Biochemist: The target is a MIP18 family-like domain-containing protein from Campylobacter: MIDKIYNELSKVVDPEIGFDIVSLGLIYDVKMQGDKAIVTMTFSTKSCPLHELILEWVQNAVQNVAKECEINLVWEPAWDISMAKEEVRNQLR

The starting binder is a nanobody, numbered sequentially rather than by an antibody scheme: QLQLVESGGGLVQAGGSMRLSCAASRNADYIFMGWHRQAPGKQRELVAKIFLDSTTYADSVKGRFTISRDNTKNTVYLQMNSLKVEDTAVYYCAALTFDDPGLYWGQGTQVTVSS

Computed backbone of the complex, before any changes:
Amino acid sequence: MIDKIYNELSKVVDPEIGFDIVSLGLIYDVKMQGDKAIVTMTFSTKSCPLHELILEWVQNAVQNVAKECEINLVWEPAWDISMAKEEVRNQLR
Amino acid sequence: QLQLVESGGGLVQAGGSMRLSCAASRNADYIFMGWHRQAPGKQRELVAKIFLDSTTYADSVKGRFTISRDNTKNTVYLQMNSLKVEDTAVYYCAALTFDDPGLYWGQGTQVTVSS
Repeated sequence: MIDKIYNELSKVVDPEIGFDIVSLGLIYDVKMQGDKAIVTMTFSTKSCPLHELILEWVQNAVQNVAKECEINLVWEPAWDISMAKEEVRNQLR
Repeated sequence: QLQLVESGGGLVQAGGSMRLSCAASRNADYIFMGWHRQAPGKQRELVAKIFLDSTTYADSVKGRFTISRDNTKNTVYLQMNSLKVEDTAVYYCAALTFDDPGLYWGQGTQVTVSS
């Protein structure tokens, strides 16, 4: 179940950076509570005007495989590029 | 569904110029339109993008490459000047629309810079 959720989340692209939110390290945790997936995540910047759209995309992606999705949007720890996969970091420098 | 078709690639001597085009198959509200490239044996890397109304360039191409968009023709361009052998790669167009969370990719166009 959790692996399927990460696969669906990897289809969601951060529109400012142009890589998927999983490879960027924006997904801090995914847990199941019964039939509900709880996704703890952040964004690369606090000022992006598209945050609500991206959260909608995350919700829809998770609900392709889970009955319910709750998003726990956090700002601590603050995201930085070191959290991204090595191959993504290499492409952005 | 959206299709992206790149054109304009080919062989060019170092120091030369080339213009790539990417035509989208339909009108859409685009969040992102951009160019990536992949050299043999290397990972794909971002070259230039238009994100909403802002442009961004990779450090390796700043001052040499210019991205632009013709909104009336659903086309994005990459003007490449002062080309170097290191610019040799397959260049891919990418787009993100408001309707779909995933990137659409073109098939790529080869750019070869000879010394």

What is the site like?

Structural biologist: It includes a target loop from V12 to G18, along with P49 and the helical residues K11, L50, L53 and W57. The starting nanobody has no reliable placement on the target. All structures and binding outcomes here are computed, and none has been tested experimentally.

Biochemist: Is the target predicted to be bound less tightly after I to V at position 31, F to L at 32 and G to Y at 102?

Structural biologist: Yes, less tightly. Neither this candidate, altered in CDR1 and CDR3, nor the start docks convincingly, so contacts cannot explain it.

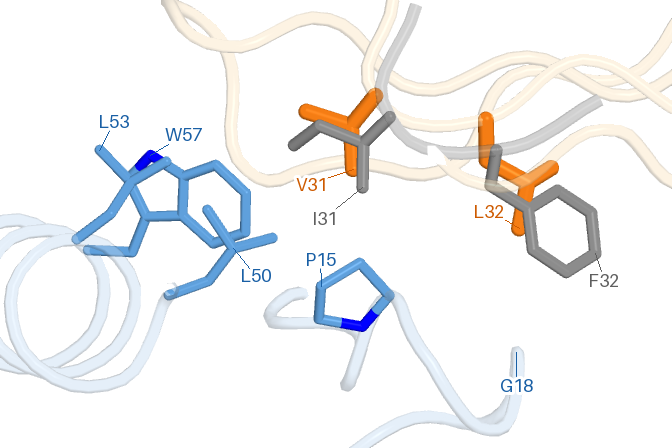
I to V at position 31 and F to L at 32 near target P15, L50 and W57, with old side chains gray, new ones orange and target residues blue. The close-ups each come from a single predicted structure, whose polar contacts are dashed; a bond that most other predictions lack is treated as absent in the text.

Biochemist: Would K to G at position 49, F to V at 51 and G to M at 102 be expected to raise or lower binding?

Structural biologist: Lower it, most likely. Two CDR2 side chains shrink and CDR3 gains bulk, but the placement remains too uncertain to interpret. The starting design stays.

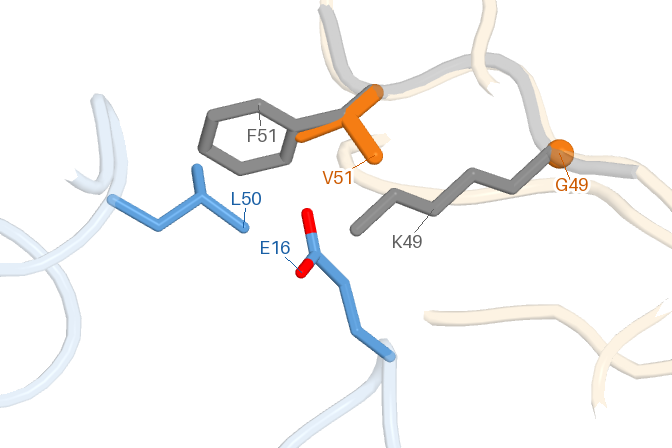
F to V at position 51 and K to G at 49 near target E16 and L50, with the old binder overlaid on the new pose.

Biochemist: Is L to Q at position 96 a predicted gain-of-affinity replacement?

Structural biologist: Yes, predicted affinity improves greatly, making this the best design so far. The binder now has a defined pose, with Q96 in CDR3 hydrogen-bonding to the target's V13 backbone and resting against its P15 and W57. Glutamine presumably fits beside this loop better than leucine, through either shape or polarity.

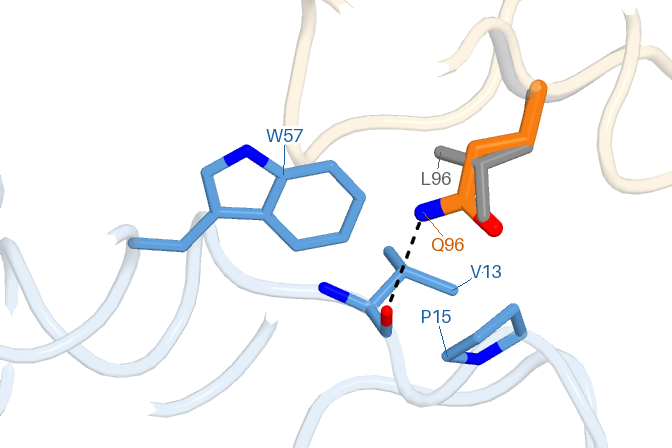
L to Q at position 96, with target V13, P15 and W57.

Biochemist: What's the modelled outcome of F to Y at position 98 with L to M at 103?

Structural biologist: An improvement, and both are carried forward. Binder Y98 lies against target L50 and L53, as phenylalanine does. Binder M103 keeps leucine's contact with target V13 and also reaches G18. Flexible methionine may follow the loop better, though neither replacement can be credited alone.

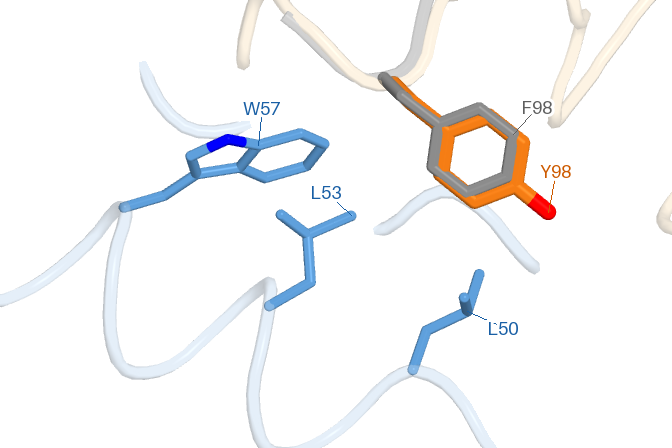
F to Y at position 98, with target L50, L53 and W57.

Biochemist: If F to R at position 32 were the only difference from the best design so far, would predicted binding remain the same?

Structural biologist: No, it would be expected to fall sharply. Binder F32 only grazes target P15 and G18, yet with arginine no dependable pose emerges. A long, charged side chain may be hard to accommodate in this version of the binder.

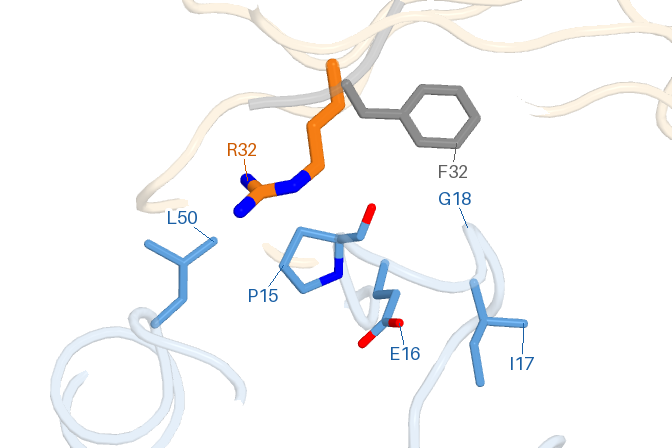
F to R at position 32, overlaid on the earlier pose near target P15, E16 and G18.

Biochemist: Is looser binding predicted after F to R at position 32 with Q to V at 96?

Structural biologist: Yes, much looser, with no settled pose. Valine cannot make glutamine's side-chain hydrogen bond to target V13, but arginine alone is already damaging, so valine's share is unclear.

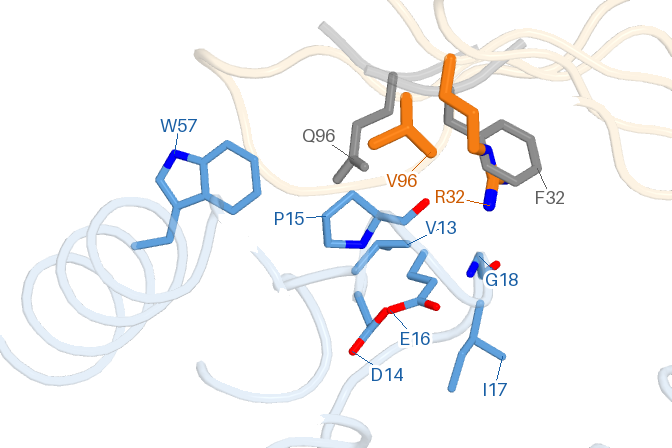
Q to V at position 96 and F to R at 32, overlaid on the earlier pose near target V13, P15 and W57.

Biochemist: Would I to P at position 31, F to Y at 32 and G to P at 102 raise or lower expected binding?

Structural biologist: Lower it greatly, most likely. Binder I31 nestles against target P15, L50 and W57, and binder G102 brushes target K11 and V13. This candidate cannot be placed reliably, perhaps because the prolines constrain both binder loops.

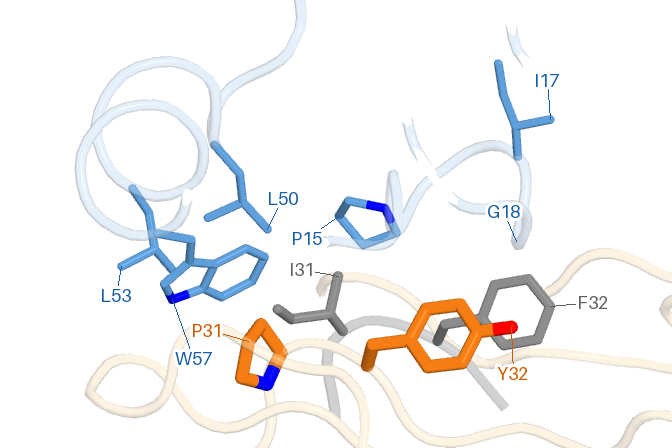
I to P at position 31 and F to Y at 32, with target P15, L50 and W57.

Biochemist: Do F to R at position 51, L to V at 52 and T to D at 97 bring a predicted affinity gain?

Structural biologist: No, predicted affinity drops steeply and the pose becomes uncertain. Binder F51 covers target P15, E16 and L50, binder L52 meets target P49 and L50, and binder T97 skims target W57. New charges probably suit this largely nonpolar surface poorly.

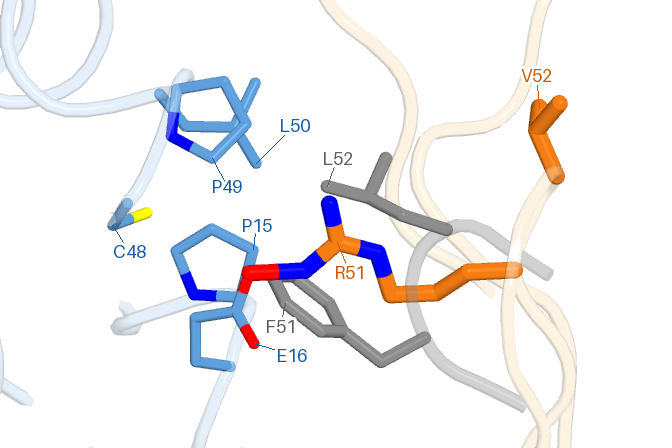
F to R at position 51 and L to V at 52, with target P15, P49 and L50.

Biochemist: What's the computed outcome of Q to V at position 96 alone?

Structural biologist: No meaningful shift, so glutamine stays. Valine keeps the contact with target P15 but loses W57 and the hydrogen bond to V13. Meanwhile, binder F32 settles onto target P15 and G18, and binder L46 meets target L92. That packing may compensate, and the hydrogen bond appears dispensable here.

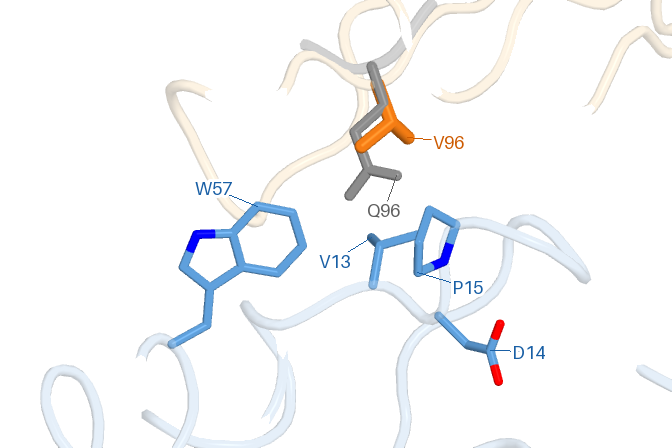
Q to V at position 96, with target V13, P15 and W57.

Biochemist: With only I to L at position 31, F to M at 32 and F to I at 51, would modelled binding remain the same?

Structural biologist: No, it would be expected to decrease greatly. Binder positions 31 and 51 both lose target L50, and M32 finds no lasting contact. Binder L52 and M103 also let go of target P49 and G18, respectively. New hydrogen bonds, from binder K49 to the target's P15 backbone and from the binder's Y98 backbone to target W57, apparently cannot compensate. All the replacements are hydrophobic, suggesting that shape matters too.

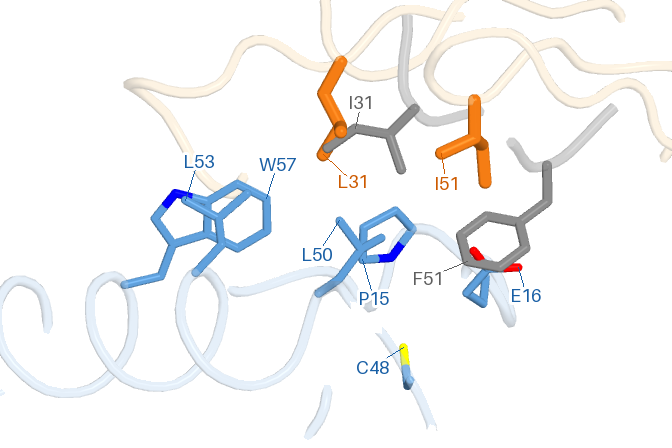
I to L at position 31 and F to I at 51, with target P15, L50 and W57.

Biochemist: Is the target predicted to be held less tightly after K to N at position 49 and Q to L at 96?

Structural biologist: Yes, far less tightly, without a trustworthy pose. Binder K49 hydrogen-bonds to the target's E16 backbone, which asparagine may be too short to reach. Position 96 also reverts to the unfavorable starting leucine, so either could be responsible.

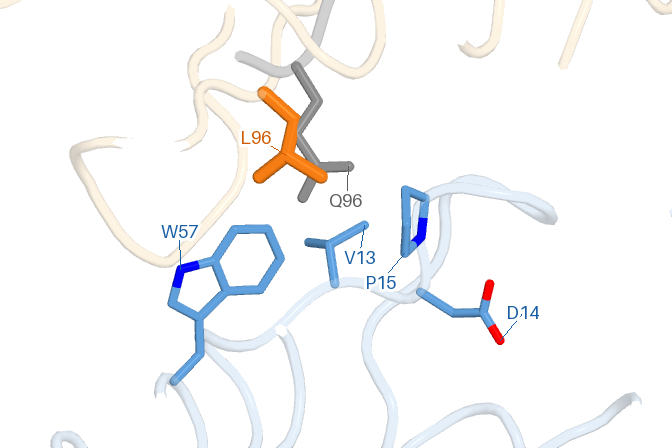
Q to L at position 96, with target V13, P15 and W57.

Biochemist: Would F to R at position 32 with D to G at 100 be expected to raise or lower binding?

Structural biologist: Lower it substantially, most likely. Binder D100 has only a glancing contact with target W57. Removing its side chain does not rescue the arginine, and the placement is again unresolved.

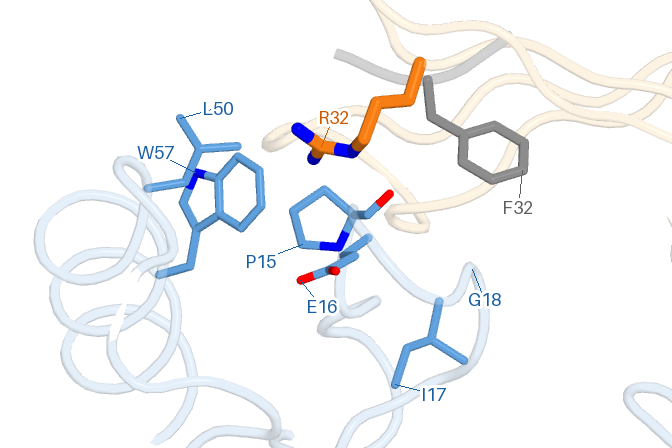
F to R at position 32, overlaid on the earlier pose near target P15, E16 and G18.

Biochemist: Is I to D at position 31 with Q to I at 96 predicted to gain affinity?

Structural biologist: No, modelled affinity falls a long way, and no clear pose remains. Aspartate puts a charge where isoleucine meets target P15, L50 and W57. Burying it is plausibly costly, although the other replacement may contribute.

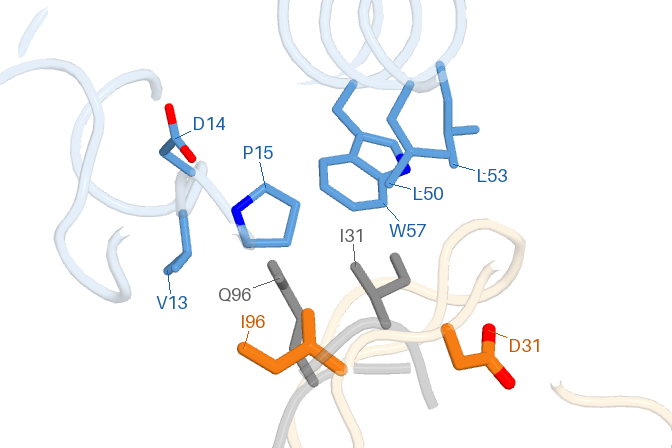
Q to I at position 96 and I to D at 31, with target V13, P15, L50 and W57.

Biochemist: What's the predicted outcome of F to R at position 32, D to G at 100 and G to T at 102?

Structural biologist: An improvement, and this becomes the best design so far. Binder R32 hydrogen-bonds to the backbone of target P15 and E16, which phenylalanine's ring cannot do. Binder T102 sits against target K11, which glycine only brushes. Binder G100 still just grazes target W57, and binder I31 loses target L50.

Threonine is the only difference from the much poorer candidate carrying R32 and G100, so it is decisive in this combination. It may steady CDR3 in a pose that arginine can exploit. Whether G100 is needed is unknown.

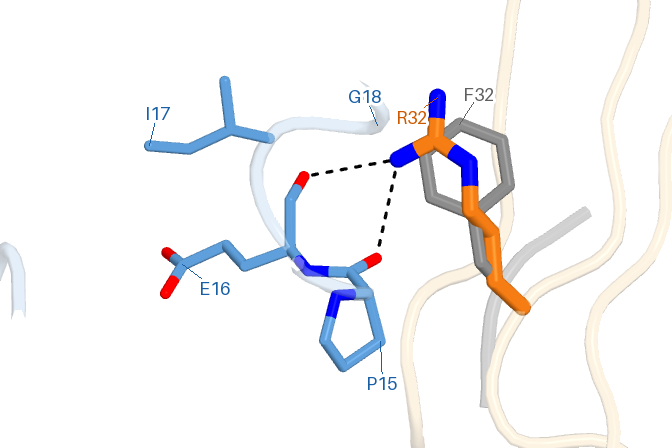
F to R at position 32, with target P15, E16, I17 and G18.

Biochemist: If Y to K at position 98 were the only difference, would predicted binding remain the same?

Structural biologist: Yes, about the same, so tyrosine stays. Lysine keeps target L53, probably through its hydrocarbon stem, but loses L50. Binder I31 regains target L50 while losing W57, and binder T102 leaves target K11. An aromatic ring seems optional at 98.

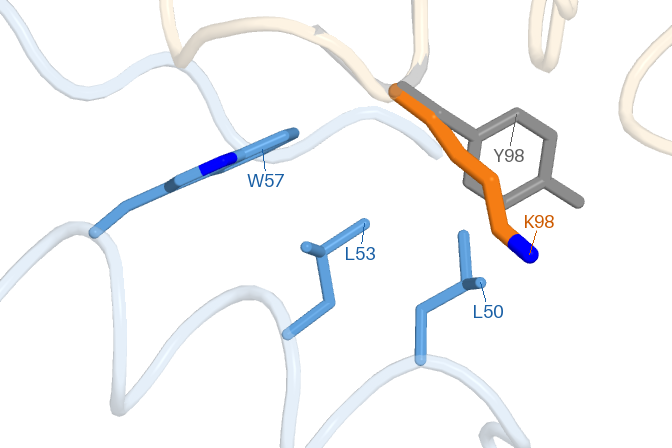
Y to K at position 98, with target L50, L53 and W57.

Biochemist: Is weaker binding predicted after T to D at position 102 and M to Q at 103?

Structural biologist: Yes, far weaker, with no convincing pose. Aspartate might seem a natural partner for target K11, but both replacements add polarity where the binder rests against target K11, V13 and G18. Disrupted packing is a plausible cause.

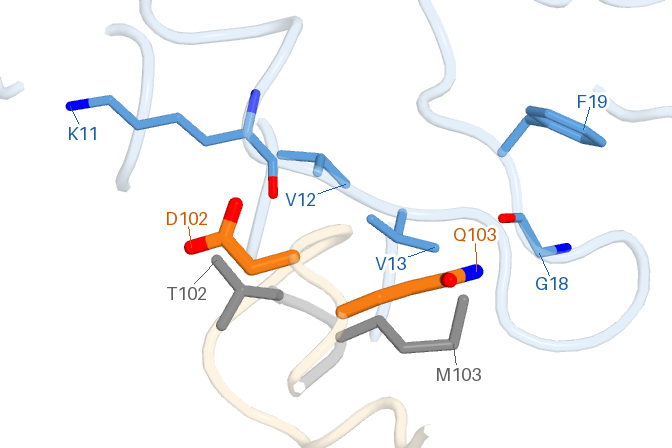
M to Q at position 103 and T to D at 102, overlaid on the earlier pose near target K11, V13 and G18.

Biochemist: Would P to T at position 101 be expected to raise or lower binding?

Structural biologist: Lower it sharply, most likely. Binder P101 fits against target V12 and W57 and shares a backbone-to-backbone hydrogen bond with target V13. With threonine the docking becomes unreliable, suggesting that proline's ring both supplies packing and shapes CDR3.

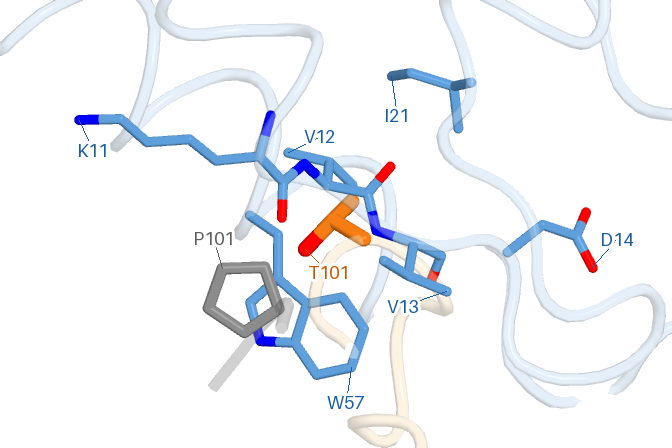
P to T at position 101, overlaid on the earlier pose near target V12, V13 and W57.

Biochemist: Do F to E at position 51 and G to N at 100 give a predicted affinity gain?

Structural biologist: No, they greatly reduce predicted affinity and leave the pose undefined. Glutamate replaces a ring lying on target P15, E16 and L50, so lost packing and repulsion from E16 are plausible. Asparagine's effect cannot be separated out.

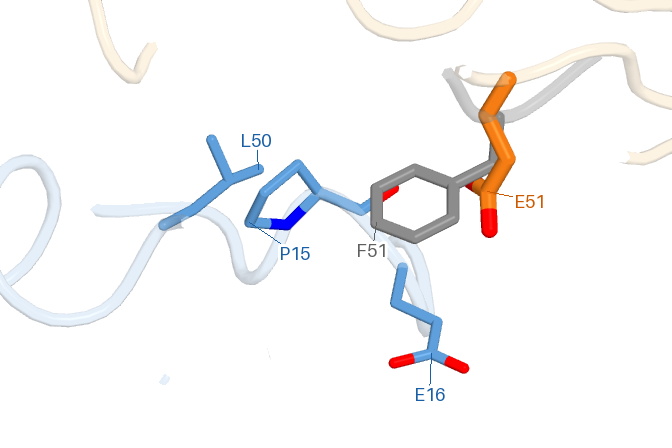
F to E at position 51, overlaid on the earlier pose near target P15, E16 and L50.

Biochemist: Which design is best overall?

Structural biologist: The one carrying R32, Q96, Y98, G100, T102 and M103: QLQLVESGGGLVQAGGSMRLSCAASRNADYIRMGWHRQAPGKQRELVAKIFLDSTTYADSVKGRFTISRDNTKNTVYLQMNSLKVEDTAVYYCAAQTYDGPTMYWGQGTQVTVSS

It is predicted to bind far better than the start. Its interface, modelled with moderate confidence, also includes framework Q43 against target Q91.

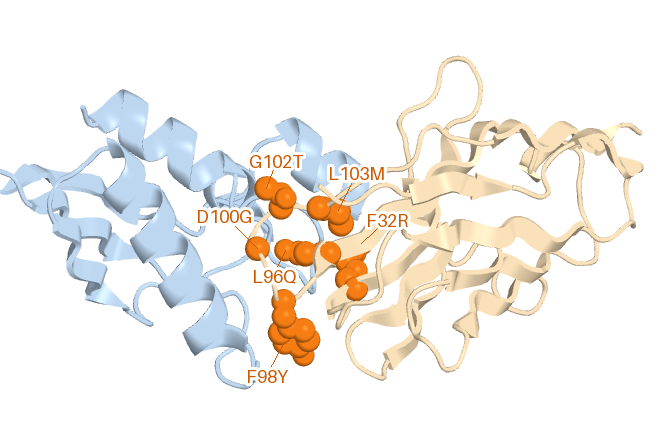
The final complex, with the target pale blue, the binder pale orange and side chains that differ from the start as orange spheres.

Biochemist: What does this target want from a binder?

Structural biologist: The predictions favor nonpolar packing around target P15, L50 and W57, combined with hydrogen bonds to the target loop's backbone. On the binder, that means isoleucine at 31, phenylalanine at 51 and methionine at 103, though these are only varied alongside other positions, and most clearly proline at 101. Binder K49 and Q96 supply hydrogen bonds, although valine serves about as well at 96, as does lysine in place of tyrosine at 98. Arginine at 32 is favored only in the candidate that also has G100 and T102.

The predictions argue against leucine at 96, arginine at 32 on its own and threonine at 101. More tentatively, they disfavor charges at 31 or 51, prolines at 31 and 102, and aspartate at 102 paired with glutamine at 103.